A lone phenylalanine, set on a helix among loops rich in methionine and proline, is the only aromatic residue in this site on a nuclear transport factor 2 family protein from Actinomycetes.

The target sequence is: MTDAELVRRYVDIYNSGDAAALGVFYAADVVLVDPMSPEPMKGREAVLATASAFRRAFPDMLWTLTGDPVVGSGAIAWELHATGTMTGPMPGPDGEILATGKPFAVDMAIFWTLGTGDLIVEECAYFDSTGMLAQLGLMG

The binder, an antibody Fv with heavy and light chains, starts as: VH: QVQLQQSGPELVKPGASVKISCKASGYTFLFSYVNWVKQRPGQGLEWIGRILLLNNEINYSEKFKGKATLTADKSSSTAYMHLSSLTSVDSAVYFCARIFFSFFSNDFVVYWGQGTSVTVSS VL: DILLTQSPAILSVSPGERVSLSCRASQSVDNYLHWYQQRTNGSPRPLIKYASTLASGIPSRFSGSGSGTDFTLNINSVESEDIADYFCQQNYNKIYTFGAGTKLELK

Here is the predicted structure of the unmutated complex.
């Protein structure tokens, strides 16, 4: 399986809405760096829980690849356009934040470090999280 | 790592006011509350209030309404607490604590400042 | 305000003992209950978040349990560096509270 095919398979599973199915891509001790979290998240279970929380808030979330992946030895960098509508709740600082009904659109870059068996051992996501929250009506 | 630096010790007369600062270095994250906590010698922790850096939402403990006023400067990542009309019972160490939330993982991360001693001399 | 009642107020122990510290809330706080350690002249240090999750850098001899109104902090084999004050804190609503603390001291 080529690195481009790996990314496309990942995106297809992500877009299917089955967050648990993403587990096949991750090492058990994977580390996720994400603008929505103040510290790196550790472990496959934490990464899958994050994906599940996004899907719950945005049942219609769609990832669209916006170019070919950039591939190096043990590394993949790729870009996508993410859209969704907040029709479900999400975790917040004082319990759940109710659906706002508002849409978002953001461009994202994802950097994967691959380990044994081409499993993801580190994922770094980059996007305008403040802009995303502003679009959702969550910035004041 | 986030480090919180509080302003230095204050020695003041009864009836005076003080303003204590709490500056974060190394990291700024708008999804955080700055909490203020009082501790008198040999006593427990008393929550004073919090300010949300994202939108300046403030909540006070009822006991400290009228005593404490919280403000923040997002551009310098600095929070302030103003204590008014000081008396001997206000002599304490005052801590700031920055509590960060993750919106999608229920994460809860807390960093504490070193404390600021306020002494109200009679 | 949600009252947090910690017991015992003082607990005398020897190294190697298993200890349990209690925190009881006056109403349900679900799992929005956190534990802190404070050594003499130090700032509080996070121990347990959301009732049962270890904070970063905390040794595995610490554990937490409970939900709703009854919460427990366990130290399964006390070490001398664990001598400190222990506080529970809730953030179930916008008005936070602390328990009065449990002082853990050497016999």
């Amino acid at each position: 399986m080529t690195d481009a095919e790996l990314v496309r398979r990942y995106v297809d599973i992500y877009n299917s809405g089955d967050a648990a199915a993403l587990g096949v891509f991750y090492a058990a001790d994977v580390v996720l760096v994400d603008p929505m979290s103040p510290e790196p998240m550790k472990g496959r279970e934490a990464v899958l829980a994050t994906a599940s929380a996004f899907r719950r808030a945005f049942p219609d979330m769609l990832w669209t690849l916006t170019g070919d992946p950039v591939v190096g030895s043990g590394a993949i960098a790729w870009e996508l356009h993410a859209t969704g509508t907040m029709t479900g709740p999400m975790p917040g600082p004082d319990g759940e934040i109710l659906a706002t009904g508002k849409p978002f659109a953001v461009d994202m870059a994802i950097f994967w470090t691959l380990g044994t068996g081409d499993l993801i051992v580190e994922e770094c996501a980059y996007f305008d999280s403040t802009g995303m929250l502003a679009q959702l009506g969550l910035m004041g | 790592q986030v480090q919180l630096q509080q302003s230095g010790p204050e020695l003041v007369k009864p009836g005076a006011s003080v303003k204590i600062s709490c500056k974060a270095s190394g990291y700024t994250f708008l999804f955080s509350y700055v909490n203020w906590v009082k501790q008198r010698p040999g006593q427990g922790l008393e929550w004073i209030g919090r300010i949300l850096l994202l939108n300046n939402e403030i909540n006070y403990s009822e006991k400290f309404k009228g005593k404490a006023t919280l403000t923040a400067d997002k551009s310098s990542s600095t929070a302030y607490m103003h204590l008014s009309s000081l008396t001997s019972v206000d002599s304490a160490v005052y801590f700031c604590a920055r509590i960060f939330f993750s919106f999608f993982s229920n994460d809860f991360v807390v960093y504490w400042g070193q404390g600021t001693s306020v002494t109200v001399s009679s | 305000d949600i009252l947090l009642t910690q017991s015992p107020a003082i607990l005398s122990v020897s190294p190697g003992e298993r200890v349990s510290l209690s925190c009881r809330a006056s109403q349900s706080v679900d799992n929005y209950l956190h534990w802190y350690q404070q050594r003499t002249n130090g700032s509080p240090r996070p121990l347990i978040k959301y009732a049962s999750t270890l904070a970063s850098g905390i040794p595995s001899r610490f554990s937490g349990s409970g939900s709703g109104t009854d919460f427990t902090l366990n130290i399964n084999s006390v070490e001398s560096e664990d001598i400190a004050d222990y506080f529970c804190q809730q953030n179930y609503n916008k008005i936070y509270t602390f328990g009065a603390g449990t002082k853990l001291e050497l016999k």

All structures and effects of replacements are inferred from computer predictions, not measured. Numbering runs sequentially along each chain, without an antibody scheme. Each variant is made from, and compared with, the best design so far, called the baseline.

Problem: Does binding get worse or better with heavy L to D at position 30?

Solution: Much worse, the prediction says. Heavy L30, in CDR-H1, only grazes target T130, yet the variant has no reliably modelled pose. So slight a contact does not explain the loss. Leucine stays.

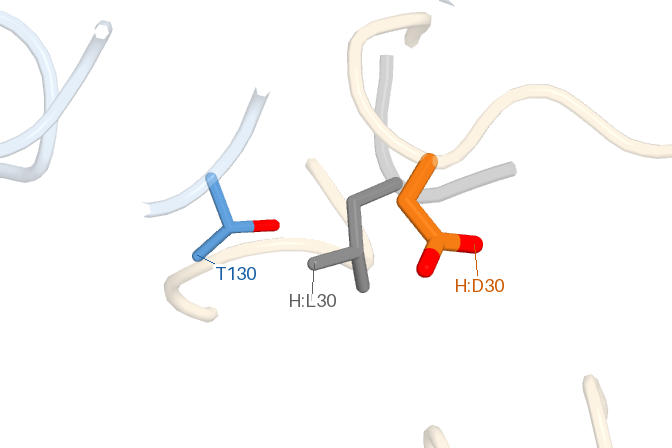
Heavy L to D at position 30, with the old side chain in gray, the new one in orange and target T130 in blue. Dashes in these pictures mark polar contacts in a single prediction; the text counts only contacts that most of the models share.

Problem: Assess whether heavy F to K at position 104 damages binding.

Solution: It does; predicted binding suffers badly, and the baseline stands. Heavy F104, in CDR-H3, nestles against target M36, A53, F54 and M90. The variant cannot be placed with confidence, but a charge probably suits this nonpolar patch poorly.

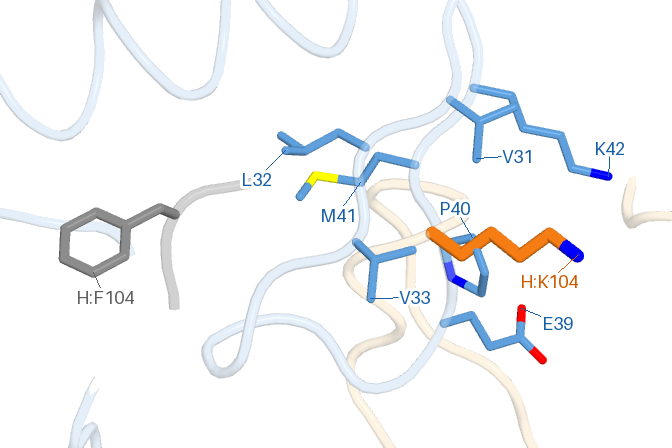
Heavy L-chain-paired F to K at position 104, overlaid on the baseline pose, with target V31 to V33 and E39 to K42.

Problem: How does heavy F to H at position 103 change affinity?

Solution: It is predicted to lower it sharply. Heavy F103 lies against target M90, I97 and L133, and no dependable pose emerges with histidine. That ring may be too small and polar for such greasy neighbours, so phenylalanine remains.

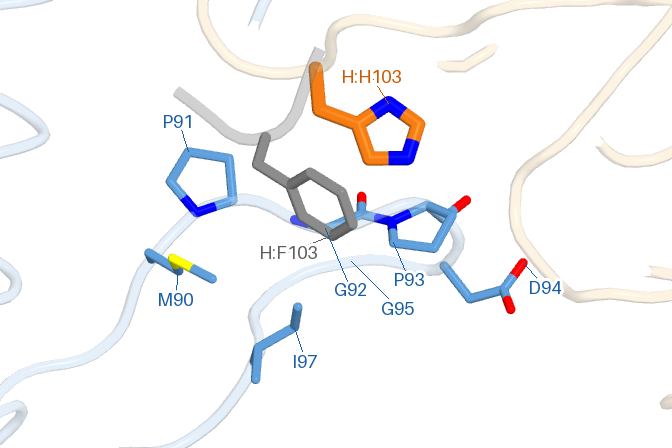
Heavy F to H at position 103, overlaid on the baseline pose, with target M90 to G95 and I97.

Problem: Should heavy Y to H at position 111 be avoided?

Solution: Yes, computed binding drops steeply. Heavy Y111 hydrogen bonds to target E39. The shorter histidine may not reach that carboxylate, although the variant's pose is too uncertain to tell. Tyrosine is retained.

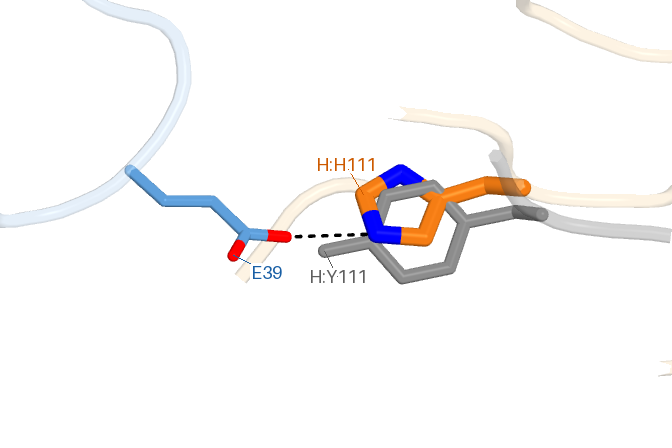
Heavy Y to H at position 111, with target E39.

Problem: Would the variant with heavy F to L at position 103 outcompete the baseline?

Solution: No, it is expected to lose, though by less than the histidine variant, and is dropped. It too lacks a trustworthy pose. Together, the results suggest that target M90, I97 and L133 prefer a hydrophobic partner, ideally with a broad ring.

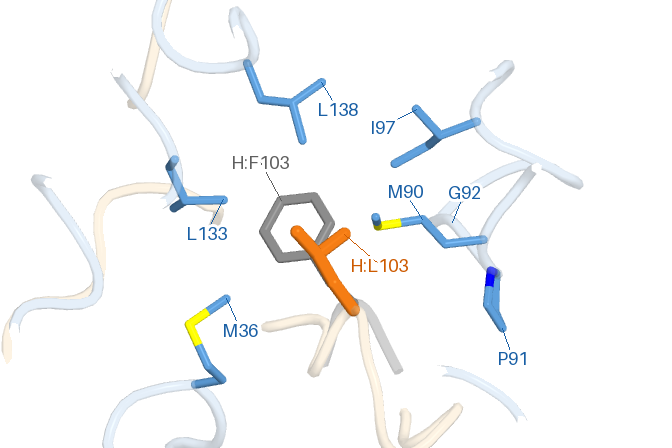
Heavy F to L at position 103, with target residues including M36, M90, I97 and L133.

Problem: True or false: the variant with heavy F to L at position 29 binds less tightly than the baseline.

Solution: True, it is modelled as binding far less tightly and is discarded. Heavy F29 rests on target P38, and aromatic faces pair well with proline rings. Leucine presumably loses that fit, though its placement is unresolved.

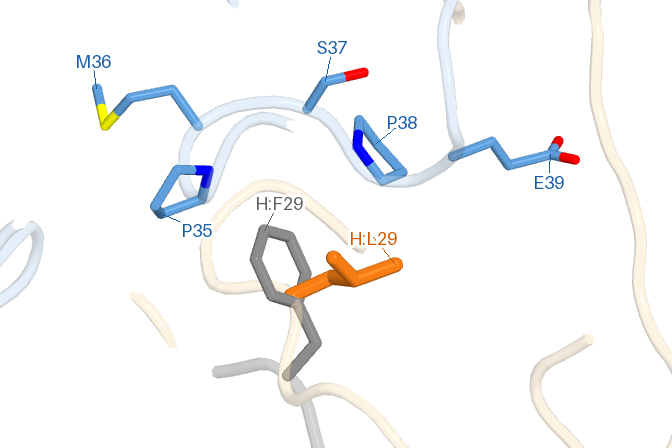
Heavy F to L at position 29, with target P35 to E39.

Problem: Does binding get worse or better with heavy Y to F at position 27 plus heavy F to E at position 31?

Solution: Much worse, by prediction, so neither is kept. Heavy Y27 skims target S37 and P38, while heavy F31 leans on target L133. The variant yields no convincing pose. A charge beside leucine could be costly, but so could the missing hydroxyl, and the two effects cannot be separated.

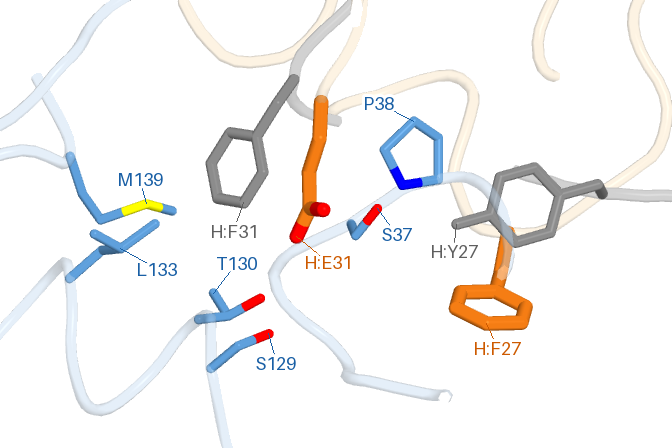
Heavy Y to F at position 27 and F to E at position 31, overlaid on the baseline pose, with target residues including S37, P38 and L133.

Problem: Assess whether heavy Y to E at position 33 damages binding.

Solution: It doesn't; predicted binding improves, and this becomes the baseline. Heavy Y33 presses on target P93, which glutamate only brushes. Elsewhere, heavy F103 gains a backbone-to-backbone hydrogen bond with target M36, and heavy F104 reaches target D34 and S37. Removing the bulky ring may let CDR-H3 settle more closely.

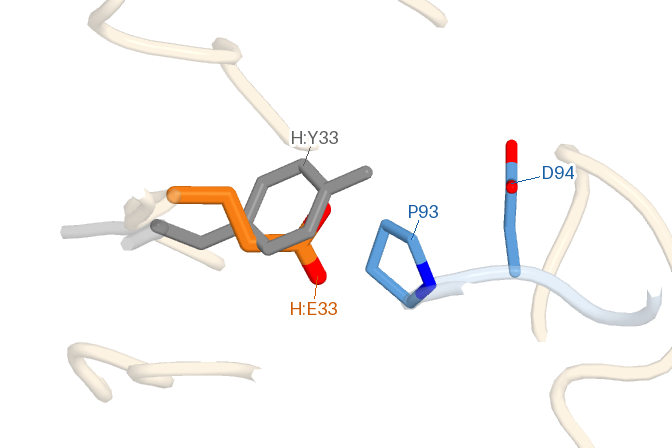
Heavy Y to E at position 33, with target P93 and D94.

Problem: How does heavy V to D at position 109 change affinity?

Solution: Computed affinity falls greatly, and the variant is set aside. Heavy V109, in CDR-H3, touches target P38 and E39. No reliable pose shows the aspartate, but repulsion from that glutamate is a likely cause.

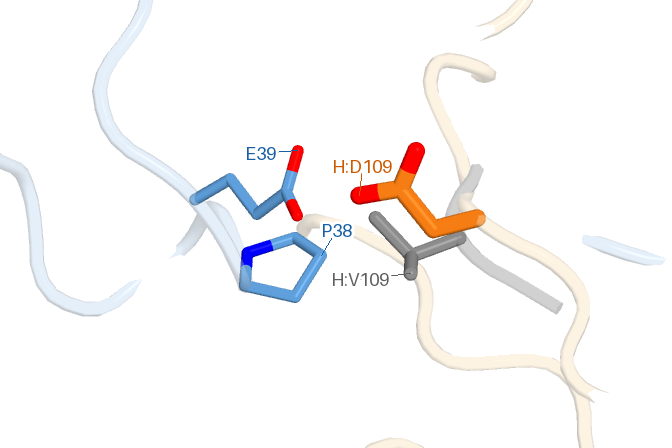
Heavy V to D at position 109, overlaid on the baseline pose, with target P38 and E39.

Problem: Should heavy F to Y at position 29 be avoided?

Solution: No, it boosts predicted binding and is carried forward. Heavy F29 lies along target P35 to P38. Tyrosine gives up the first of these but hydrogen bonds to the backbone of target M36. Meanwhile, heavy L30 gains target M139, heavy L54 gains target L133, and heavy F31 trades target L133 for I97, which heavy F103 loses. Given the leucine result, the ring seems to supply the fit and the hydroxyl an extra anchor.

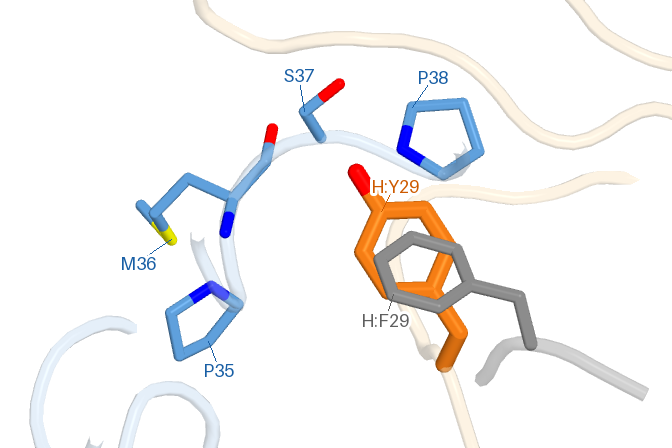
Heavy F to Y at position 29, with target P35 to P38.

Problem: Would the variant with heavy V to K at position 109 outcompete the baseline?

Solution: Yes, it is expected to, and it takes over as the baseline. Both side chains contact target E39, but lysine brings an opposite charge, an explanation that also fits the aspartate result. Heavy Y29 adds a hydrogen bond to the backbone of target S37, and heavy F31 moves from target I97 to S129 and T130. Heavy L30 and L54 lose their newly gained contacts.

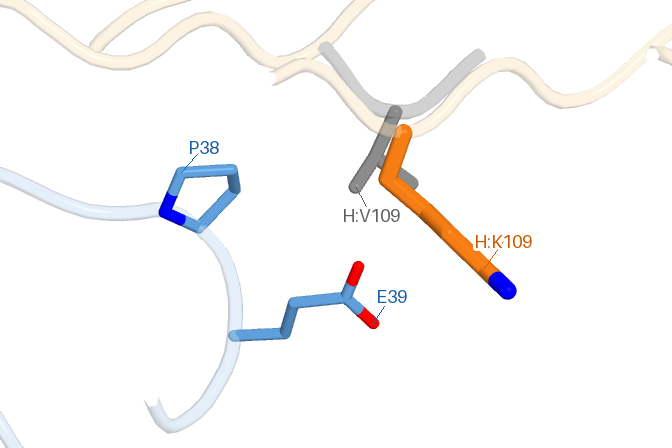
Heavy V to K at position 109, with target P38 and E39.

Problem: True or false: the variant with heavy S to T at position 105 and heavy N to R at position 106 binds less tightly than the baseline.

Solution: False; it is modelled as binding more tightly, and both are kept. Heavy S105 grazes target M41 and P91, whereas threonine grazes target A49 and P91. Heavy N106 skims target P91, while arginine finds no lasting partner. Light Y32 also loses contact with target D94. These shifts do not explain the gain, and neither replacement can claim it alone.

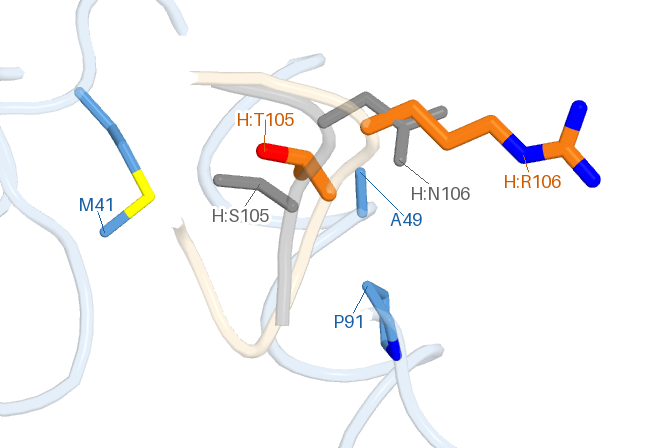
Heavy S to T at position 105 and N to R at position 106, with target M41, A49 and P91.

Problem: Does binding get worse or better with heavy N to G at position 55 plus heavy F to R at position 104?

Solution: Far worse, as computed, so the baseline holds. Heavy N55, in CDR-H2, meets target M139, and heavy F104 now sits among target D34, M36, S37, M41, T50, A53 and F54. The variant has no settled pose. Arginine may repeat the trouble with lysine at heavy position 104, but glycine could contribute too.

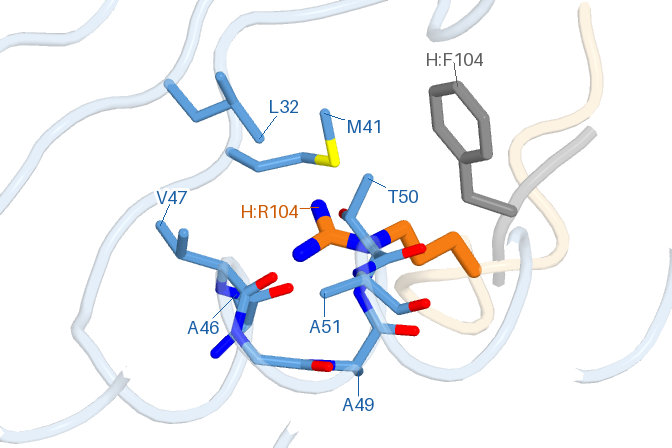
Heavy F to R at position 104, overlaid on the baseline pose, with target L32, M41 and A46 to A51.

Problem: Assess whether light Y to F at position 32 damages binding.

Solution: It does; predicted binding suffers severely, and tyrosine stays. Light Y32, in CDR-L1, rests against target G95. Phenylalanine keeps that contact and adds target D94, but light Y96 loses its hydrogen bond to the backbone of target P93. The hydroxyl may help indirectly to align this target loop with the light chain.

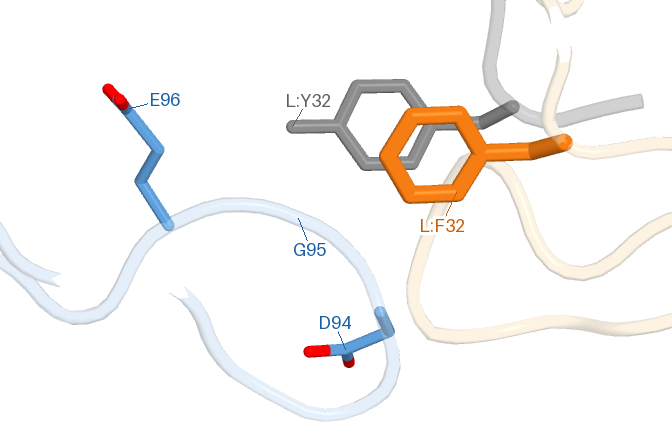
Light Y to F at position 32, with target D94, G95 and E96.

Problem: How does heavy R to H at position 50 change affinity?

Solution: It is expected to lower it drastically, so arginine is retained. Heavy R50, in CDR-H2, forms a salt bridge with target D94. The variant's pose is uncertain, but histidine, shorter and mostly neutral, probably cannot sustain that pairing.

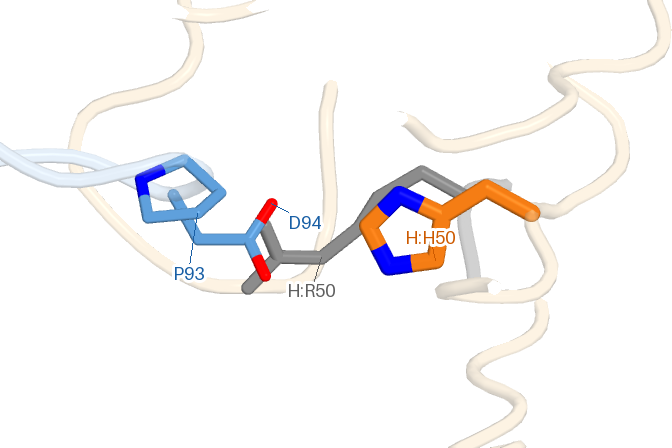
Heavy R to H at position 50, with target P93 and D94.

The best design overall is: VH: QVQLQQSGPELVKPGASVKISCKASGYTYLFSEVNWVKQRPGQGLEWIGRILLLNNEINYSEKFKGKATLTADKSSSTAYMHLSSLTSVDSAVYFCARIFFSFFTRDFKVYWGQGTSVTVSS VL: DILLTQSPAILSVSPGERVSLSCRASQSVDNYLHWYQQRTNGSPRPLIKYASTLASGIPSRFSGSGSGTDFTLNINSVESEDIADYFCQQNYNKIYTFGAGTKLELK

It is predicted to bind far better than the start. Its replacements are all in the heavy chain: F to Y at position 29, Y to E at 33, S to T at 105, N to R at 106 and V to K at 109.

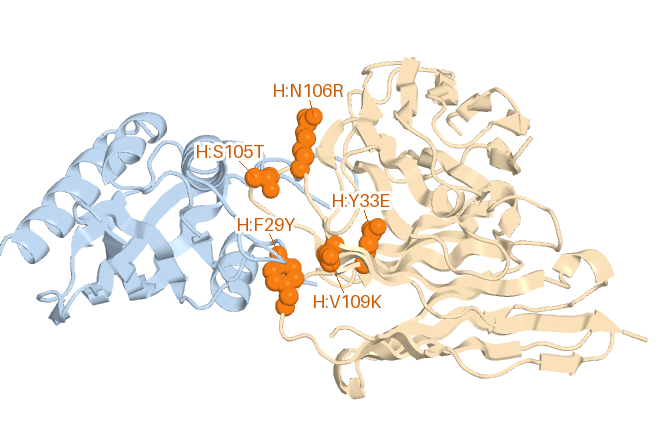
The final complex, with the target pale blue, the binder pale orange and side chains that differ from the start as orange spheres.

The predictions favor large nonpolar rings at heavy positions 103 and 104, against the patch around target M36, F54 and M90. At heavy position 29, they favor a tyrosine that covers target P38 and hydrogen bonds to nearby backbone. They also favor long, positive side chains at heavy positions 50 and 109, which form salt bridges with target D94 and E39, respectively, in the final model.

Around this core, the preference is to keep heavy L30, heavy Y111 and light Y32, to take glutamate over tyrosine at heavy position 33, and to adopt heavy T105 and R106 as a pair. The predictions argue against charge or polarity in place of the central phenylalanines, leucine at heavy position 29 or 103, and an acid facing target E39.